The surface that this nanobody covered on uncharacterized phycocyanin operon protein Z, from Pseudanabaena tenuis, spanned several helices and the loops between them. It had a largely nonpolar middle, with arginines and a lysine on one flank and a mix of small, polar and aromatic side chains on the other. All structures and binding outcomes here were computed predictions, and none was measured.

Target sequence: MSIETFFQQLKHPNPNVRNQGMWGIADNYDAEVINRLMALLDEEDTTYRRAAVKTLGAIGHASVTPLVAALLNSDNMTVRSSAAKALAQVVICHPDEPLSEEGVQGLKAALQDPNPVVNIASVMAMGEIGAPVVHLLIEALQTTENPALAVSLVNAIASTGDSRGIDVLQAIINDEAADSYVRETATSAISRLEMVAGFKRN

Starting nanobody: QVQLQESGGGLVQPGGSLRLSCAASGFISSDDILSWVRQAPGEGREWVSSILVIIGYKYYADSVKGRFTIARDNVKNTLYLLMDSLKSDDTAVYYCARYNVEEDDESWGQGTQVTVSS

A model of the two together, with the target as the first chain:
């Protein structure tokens, strides 16, 4: 089956066909294929764009350097947010291989992206990665003065289920000077964190 | 489905002001990010400003910071962009966009032309 057939499958309305194309590419890629997928990060067809994002994740660590470059340097907000999502997919598809320092530092830097679509996608990607980056989420939450970013960070910490998040969330709940919505979010987030942690055998 | 319709564009001299409106028909979730994005002829789309629905926090691109103000009227379900101190570099089609990052869902308006020339 040709690489062109696999790319055609990424556009298919059936997700099982898209998944077949994704793994067909991941088993048969070269640098030109990675570049072609990178060019799809702003594709207007959202089904095709999302399939390209997942395929860069399925390829794995060979995608990390171009994804970090796109995340930090592209003028296109859709490319930057897609790159953050693809970095999460690298870890999801390859859980036995920790994300490189380059990938982790790229996502950390992107938390400061001026565009909330990008900075929220980056926070969510770090939440998906989980325990290996929870300390960075905690550090960002403790230093931010942006209540909107704080809400995103609280939710990402909860989704990790990592008990290291409990103290920082409790500190926010007890901080009468903190934004009232951030405090409300932290209150509900402690319950979610403990529920997720119960499923993970910390 | 959310439908977005921009209005308020036009021709203005450098240093002038315009107010853009974006009427939303359909449900706007508290999780949504509402944005203005512009596209000059022959260029890619450039993010301008966003507002988060739930907390009301506002974001601006460096190129417009201090000159543009984003605002939302929850009752009219309308997003605004107040543009002051307009420059020729602000000439573009301005689009209204709705994003929901968790659902990976987006909606775009058809755009309104802003032209800044003497």
């Amino acid at each position: 089956m040709s690489i062109e057939t696999f790319f055609q499958q990424l556009k298919h309305p059936n997700p099982n066909v898209r998944n077949q194309g994704m793994w067909g590419i991941a088993d048969n890629y070269d640098a030109e294929v990675i570049n072609r997928l990178m060019a799809l990060l702003d594709e207007e067809d959202t089904t095709y764009r999302r399939a390209a994002v997942k395929t860069l994740g399925a390829i794995g660590h060979a995608s990390v350097t171009p994804l970090v470059a796109a995340l930090l340097n592209s003028d296109n907000m859709t490319v930057r947010s897609s790159a953050a999502k693809a970095l999460a997919q690298v870890v999801i598809c390859h859980p036995d291989e920790p994300l490189s320092e380059e990938g982790v530092q790229g996502l950390k830097a992107a938390l400061q992206d001026p565009n909330p679509v990008v900075n929220i996608a980056s926070v969510m990607a770090m939440g998906e990665i989980g325990a290996p980056v929870v300390h960075l989420l905690i550090e960002a939450l403790q230093t931010t003065e942006n209540p909107a970013l704080a809400v995103s960070l609280v939710n990402a910490i909860a989704s990790t289920g990592d008990s290291r998040g409990i103290d920082v969330l409790q500190a926010i709940i007890n901080d009468e000077a903190a934004d009232s919505y951030v405090r409300e979010t932290a209150t509900s987030a402690i319950s979610r964190l403990e529920m997720v942690a119960g499923f993970k055998r910390n | 489905q959310v439908q977005l319709q921009e209005s308020g564009g036009g021709l203005v001299q450098p240093g002038g002001s315009l107010r853009l409106s974006c009427a939303a028909s359909g449900f706007i979730s508290s999780d949504d990010i509402l944005s203005w994005v512009r596209q000059a002829p022959g260029e890619g789309r450039e993010w301008v400003s966003s507002i988060l629905v739930i907390i009301g926090y506002k974001y601006y691109a460096d190129s417009v910071k201090g000159r543009f103000t984003i605002a939302r009227d929850n009752v009219k379900n309308t997003l605004y962009l107040l543009m002051d101190s307009l420059k020729s570099d602000d000439t573009a089609v301005y689009y209204c966009a709705r994003y929901n990052v968790e659902e990976d869902d987006e909606s775009w308006g058809q755009g309104t032309q802003v032209t800044v020339s003497s």

Residues were numbered sequentially along each chain, without an antibody numbering scheme. Each mutant was built on and compared with the template, meaning the best design up to that point.

The predicted outcome of I55G for engagement of the target was a loss. In the binder's CDR2, I55 had rested against target P147 and A148, whereas glycine made no lasting contact. Losing that nonpolar cover probably outweighed a new hydrogen bond from binder Y57 to target D179, and the template stayed unchanged.

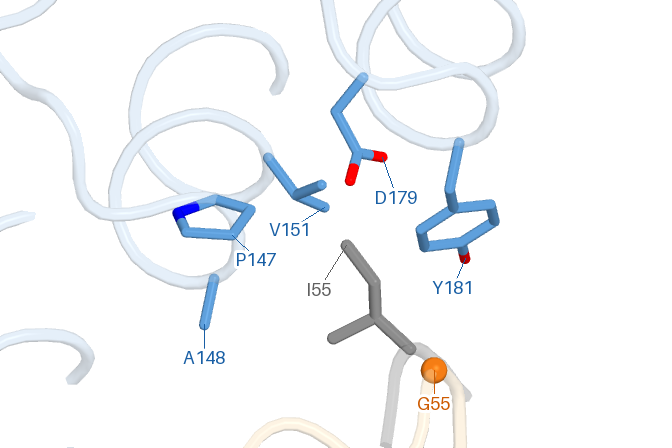
I55G near target P147, A148 and Y181, with the old side chain in gray, the new in orange and target residues in blue. These views use one predicted model apiece and draw its polar contacts as dashes; the text follows the consensus of the predictions, so the two can differ.

For L52V, binding was expected to rise. The shorter CDR2 side chain kept leucine's contact with target P116 and added A148, suggesting that a compact, branched residue fitted better between them. This mutant became the template.

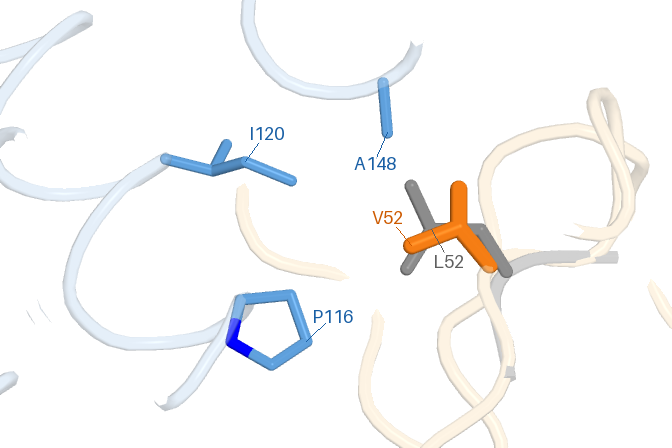
L52V beside target P116, I120 and A148.

When I33M was tried, modelled binding dropped sharply. This CDR1 position met target P116 and V117 either way, but binder W47 and Y99 lost target M77, and binder V52 lost target P116. The longer methionine may have disturbed how its neighbours sat, and it was not kept.

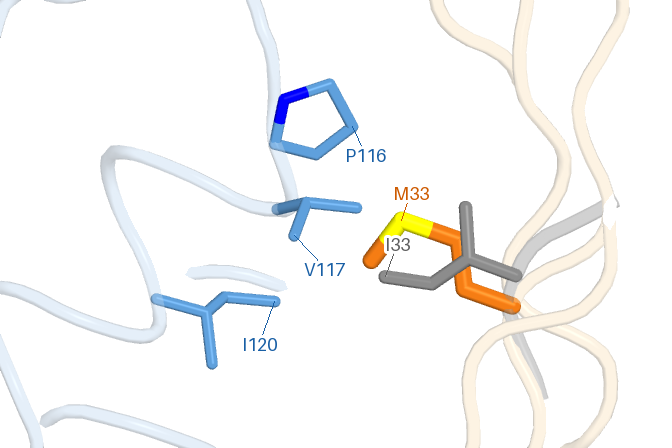
I33M beside target P116, V117 and I120.

E106S left predicted binding essentially unaffected. The CDR3 glutamate had formed a salt bridge with target R49, which serine only grazed. That charge pair apparently added little net benefit, as is common near solvent. The template retained E106.

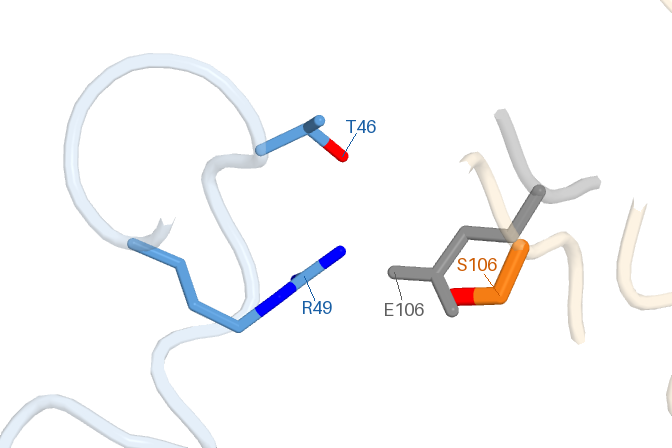
E106S with target T46 and R49.

The computed outcome of D104K was a large loss. In CDR3, D104 had formed salt bridges with target R50 and K85, while lysine kept only the backbone hydrogen bond to R50. A positive charge facing these basic residues was probably repelled, and the aspartate stayed.

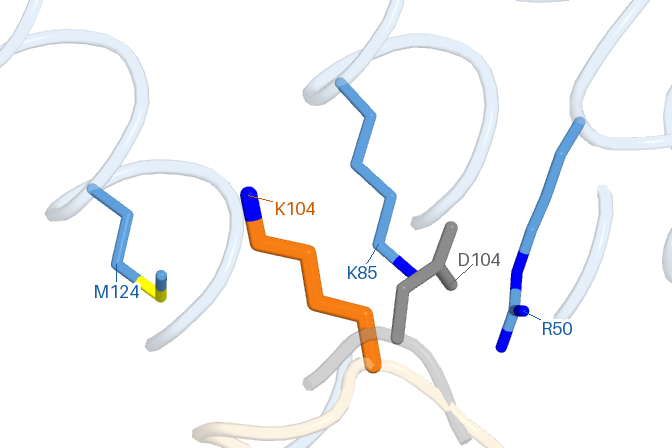
D104K with target R50, K85 and M124.

For I33V+I55G, binding was expected to rise slightly. Binder V33 kept target V117 but let go of P116. Binder I55 had by now lain against target P147, A148, D179 and Y181, whereas glycine merely brushed Y181, and binder Y57 gained a hydrogen bond to target D179. Both replacements entered the template, though neither could be credited alone. The earlier loss with I55G suggested that its effect depended on the surrounding sequence.

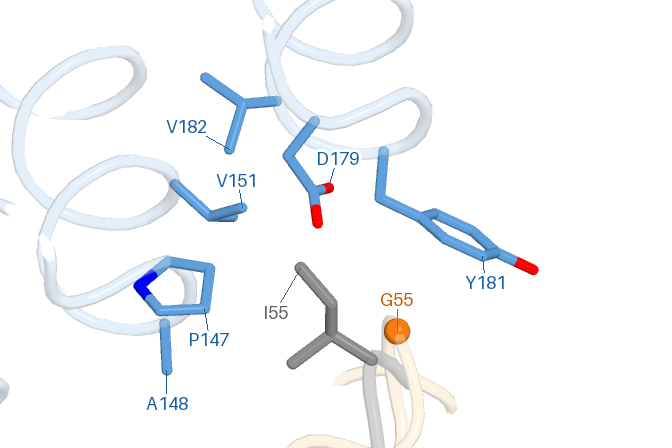
I55G, from I33V+I55G, near target P147, A148, D179 and Y181.

With V33I+E106R, modelled binding held steady. Binder I33 regained target P116. Binder R106 traded the salt bridge to target R49 for bridges to D42 and E44, while sitting near the like charge of R49, and binder D104 lost target R50. These changes may have cancelled out, and neither replacement was carried forward.

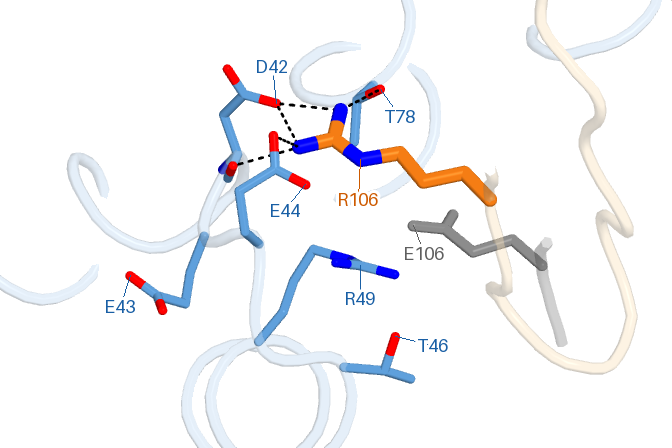
E106R, from V33I+E106R, among target D42, E44, R49 and T78.

Y57E greatly diminished predicted binding. The CDR2 tyrosine had covered target P147, A148 and D179 and hydrogen-bonded to D179, but glutamate only skimmed target N146. Nearby, binder Y59 lost its hold on target A148. Removing the ring and bringing a negative charge toward an aspartate were both plausible causes. The template kept Y57.

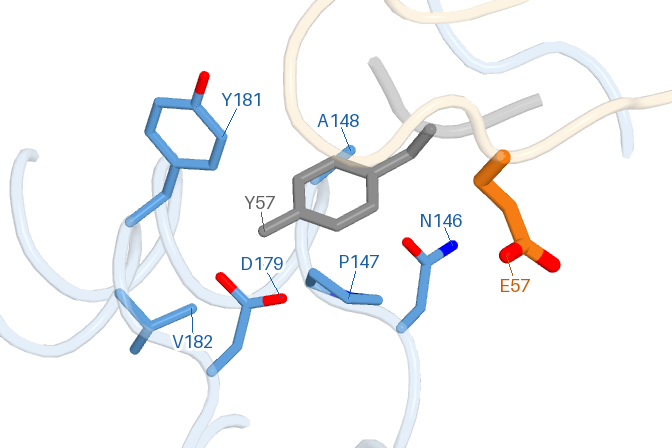
Y57E near target N146, P147, A148 and D179.

The predicted outcome of Y99S was no real change. At this CDR3 position, serine kept tyrosine's contact with target V117 but lost M77. Binder framework residue V37 met that methionine instead, perhaps compensating. Serine was not adopted.

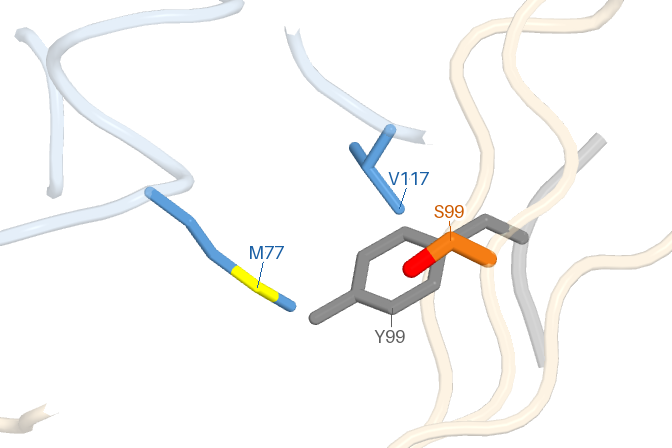
Y99S beside target M77 and V117.

For D104W, binding was expected to hold. Tryptophan gave up the aspartate's salt bridges and lay against target R50, V53 and K85. An aromatic face can sit favorably along basic side chains, which may have repaid the loss. Together with D104K, this suggested that the site could do without a negative charge but resisted a positive one. The template retained D104.

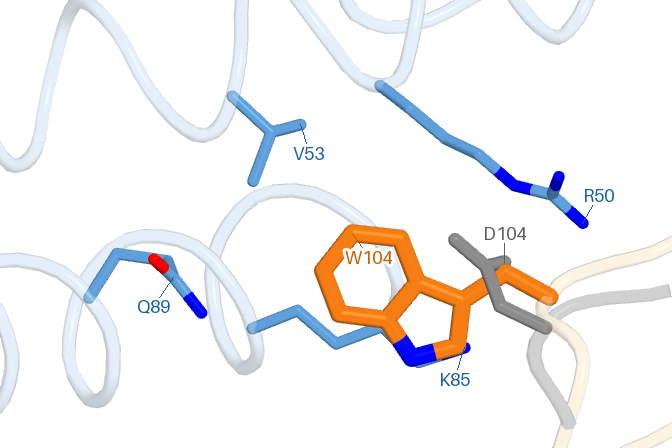
D104W among target R50, V53, K85 and Q89.

When E102P was tried, modelled binding rose slightly. Both residues touched target M124, and the unchanged contacts did not explain the gain. Proline may have stiffened CDR3 in a suitable shape, and it joined the template.

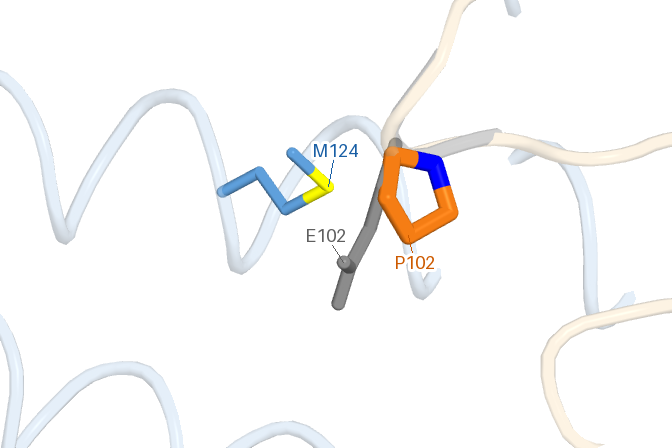
E102P beside target M124.

S30I left predicted binding about where it was. Neither serine nor isoleucine at this CDR1 position made a persistent contact with the target, so the added nonpolar surface presumably had nothing to cover. It was not kept.

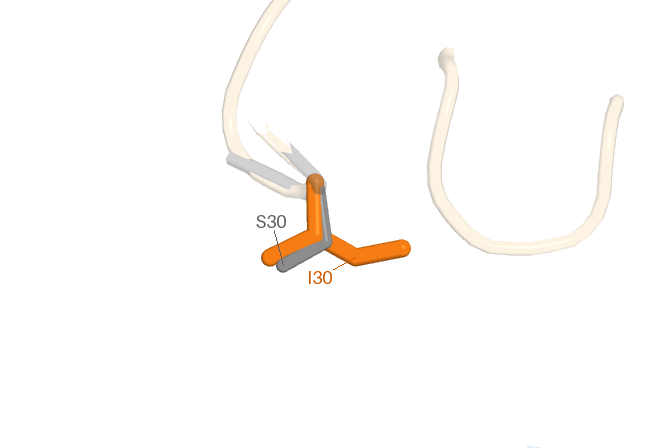
S30I, with no target residue near enough to be drawn.

The computed outcome of Y99F was a slight improvement. Phenylalanine met target M77 and V117 just as tyrosine had, so the contacts offered no explanation. Shedding a hydroxyl may have suited this nonpolar patch, consistent with serine having done no better than tyrosine. F99 entered the template.

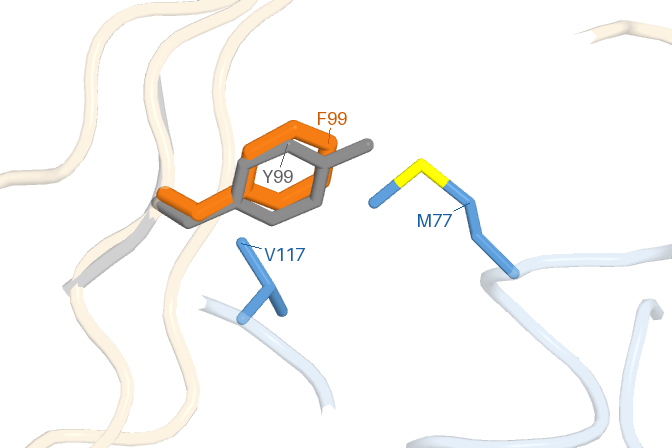
Y99F beside target M77 and V117.

For V33G+Y57R, binding was expected to fall steeply. Binder V33 had touched target P116 and V117 in this template, and glycine held neither. Binder R57 reached target N146 in place of P147, A148 and D179, while binder Y59 again lost target A148. The pattern recalled Y57E, but either replacement could have driven the fall, and both were discarded.

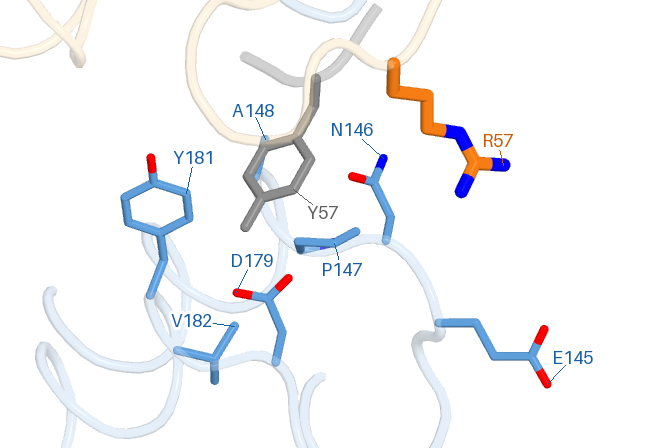
Y57R, from V33G+Y57R, near target N146, P147, A148 and D179.

With D105Q, modelled binding held steady. Aspartate and glutamine alike made only glancing contact with target R50, so the charge at this CDR3 position seemed to matter little. The template was unchanged.

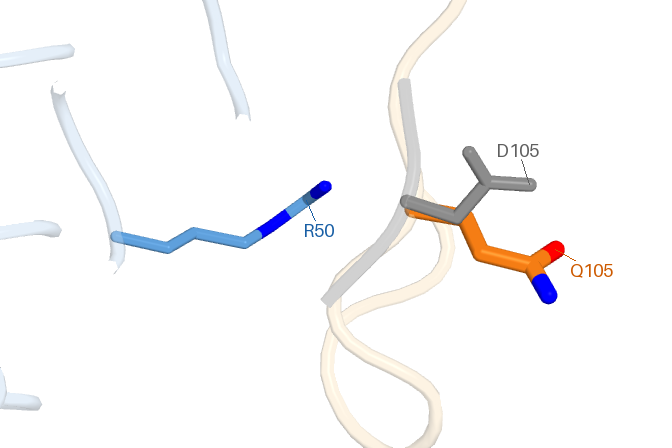
D105Q near target R50.

E106W had no appreciable effect on predicted binding. Glutamate had touched target T46 and paired with R49, whereas tryptophan leaned on target D42, R49 and T78. Binder D104 also lost its salt bridge to target R50, so the new surface contact may only have offset lost charge pairing. E106 remained.

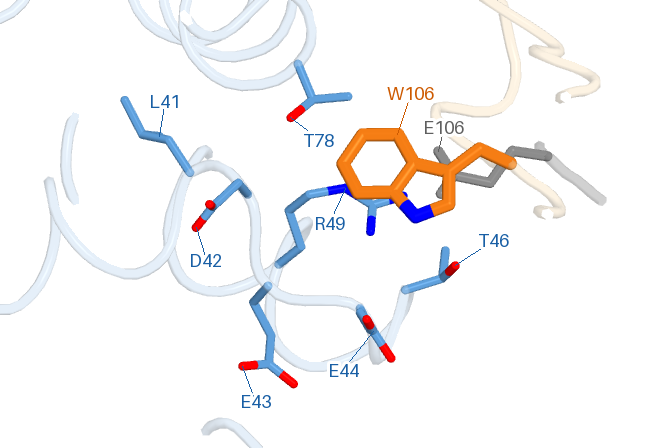
E106W among target D42, T46, R49 and T78.

The predicted outcome of E106Y was likewise no real change. Tyrosine settled against target R49 and T78 in place of the glutamate's contacts, and the salt bridge from binder D104 to target R50 was again lost. The position appeared tolerant of very different side chains, and the template stood.

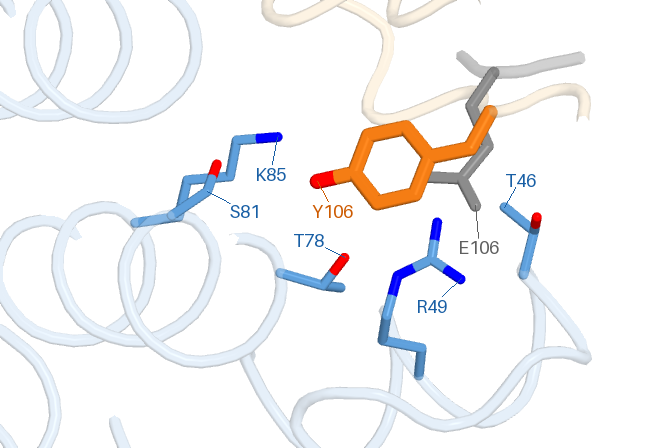
E106Y among target T46, R49, T78 and K85.

The best design overall carried I33V+L52V+I55G+Y99F+E102P. It was predicted to bind far better than the starting nanobody, and its interface was modelled with confidence.

Final nanobody: QVQLQESGGGLVQPGGSLRLSCAASGFISSDDVLSWVRQAPGEGREWVSSIVVIGGYKYYADSVKGRFTIARDNVKNTLYLLMDSLKSDDTAVYYCARFNVPEDDESWGQGTQVTVSS

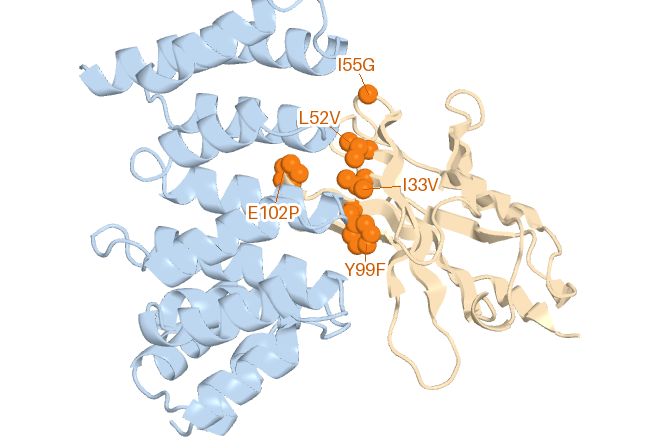
The whole final complex, with the target in pale blue, the binder in pale orange and the side chains that differ from the start as orange spheres.

Taken together, the predictions favored compact nonpolar side chains over the middle of the site: valine or isoleucine at binder position 33 against target P116 and V117, and valine at 52 between target P116 and A148. Phenylalanine at 99, against target M77 and V117, and proline at 102, against target M124, each added a little. Binder W47, S50, I54, Y59 and V101 also lined the interface, but were never varied.

On the flanks, the predictions favored tyrosine at binder position 57, covering target P147 and A148 and hydrogen-bonding to D179, and either aspartate or tryptophan at 104, facing target R50 and K85. Binder positions 30, 105 and 106 tolerated the replacements tried, while glycine at 55 was favored only in the company of other changes. The choices predicted to weaken binding most were methionine at 33, lysine at 104, glutamate at 57, and glycine at 33 combined with arginine at 57.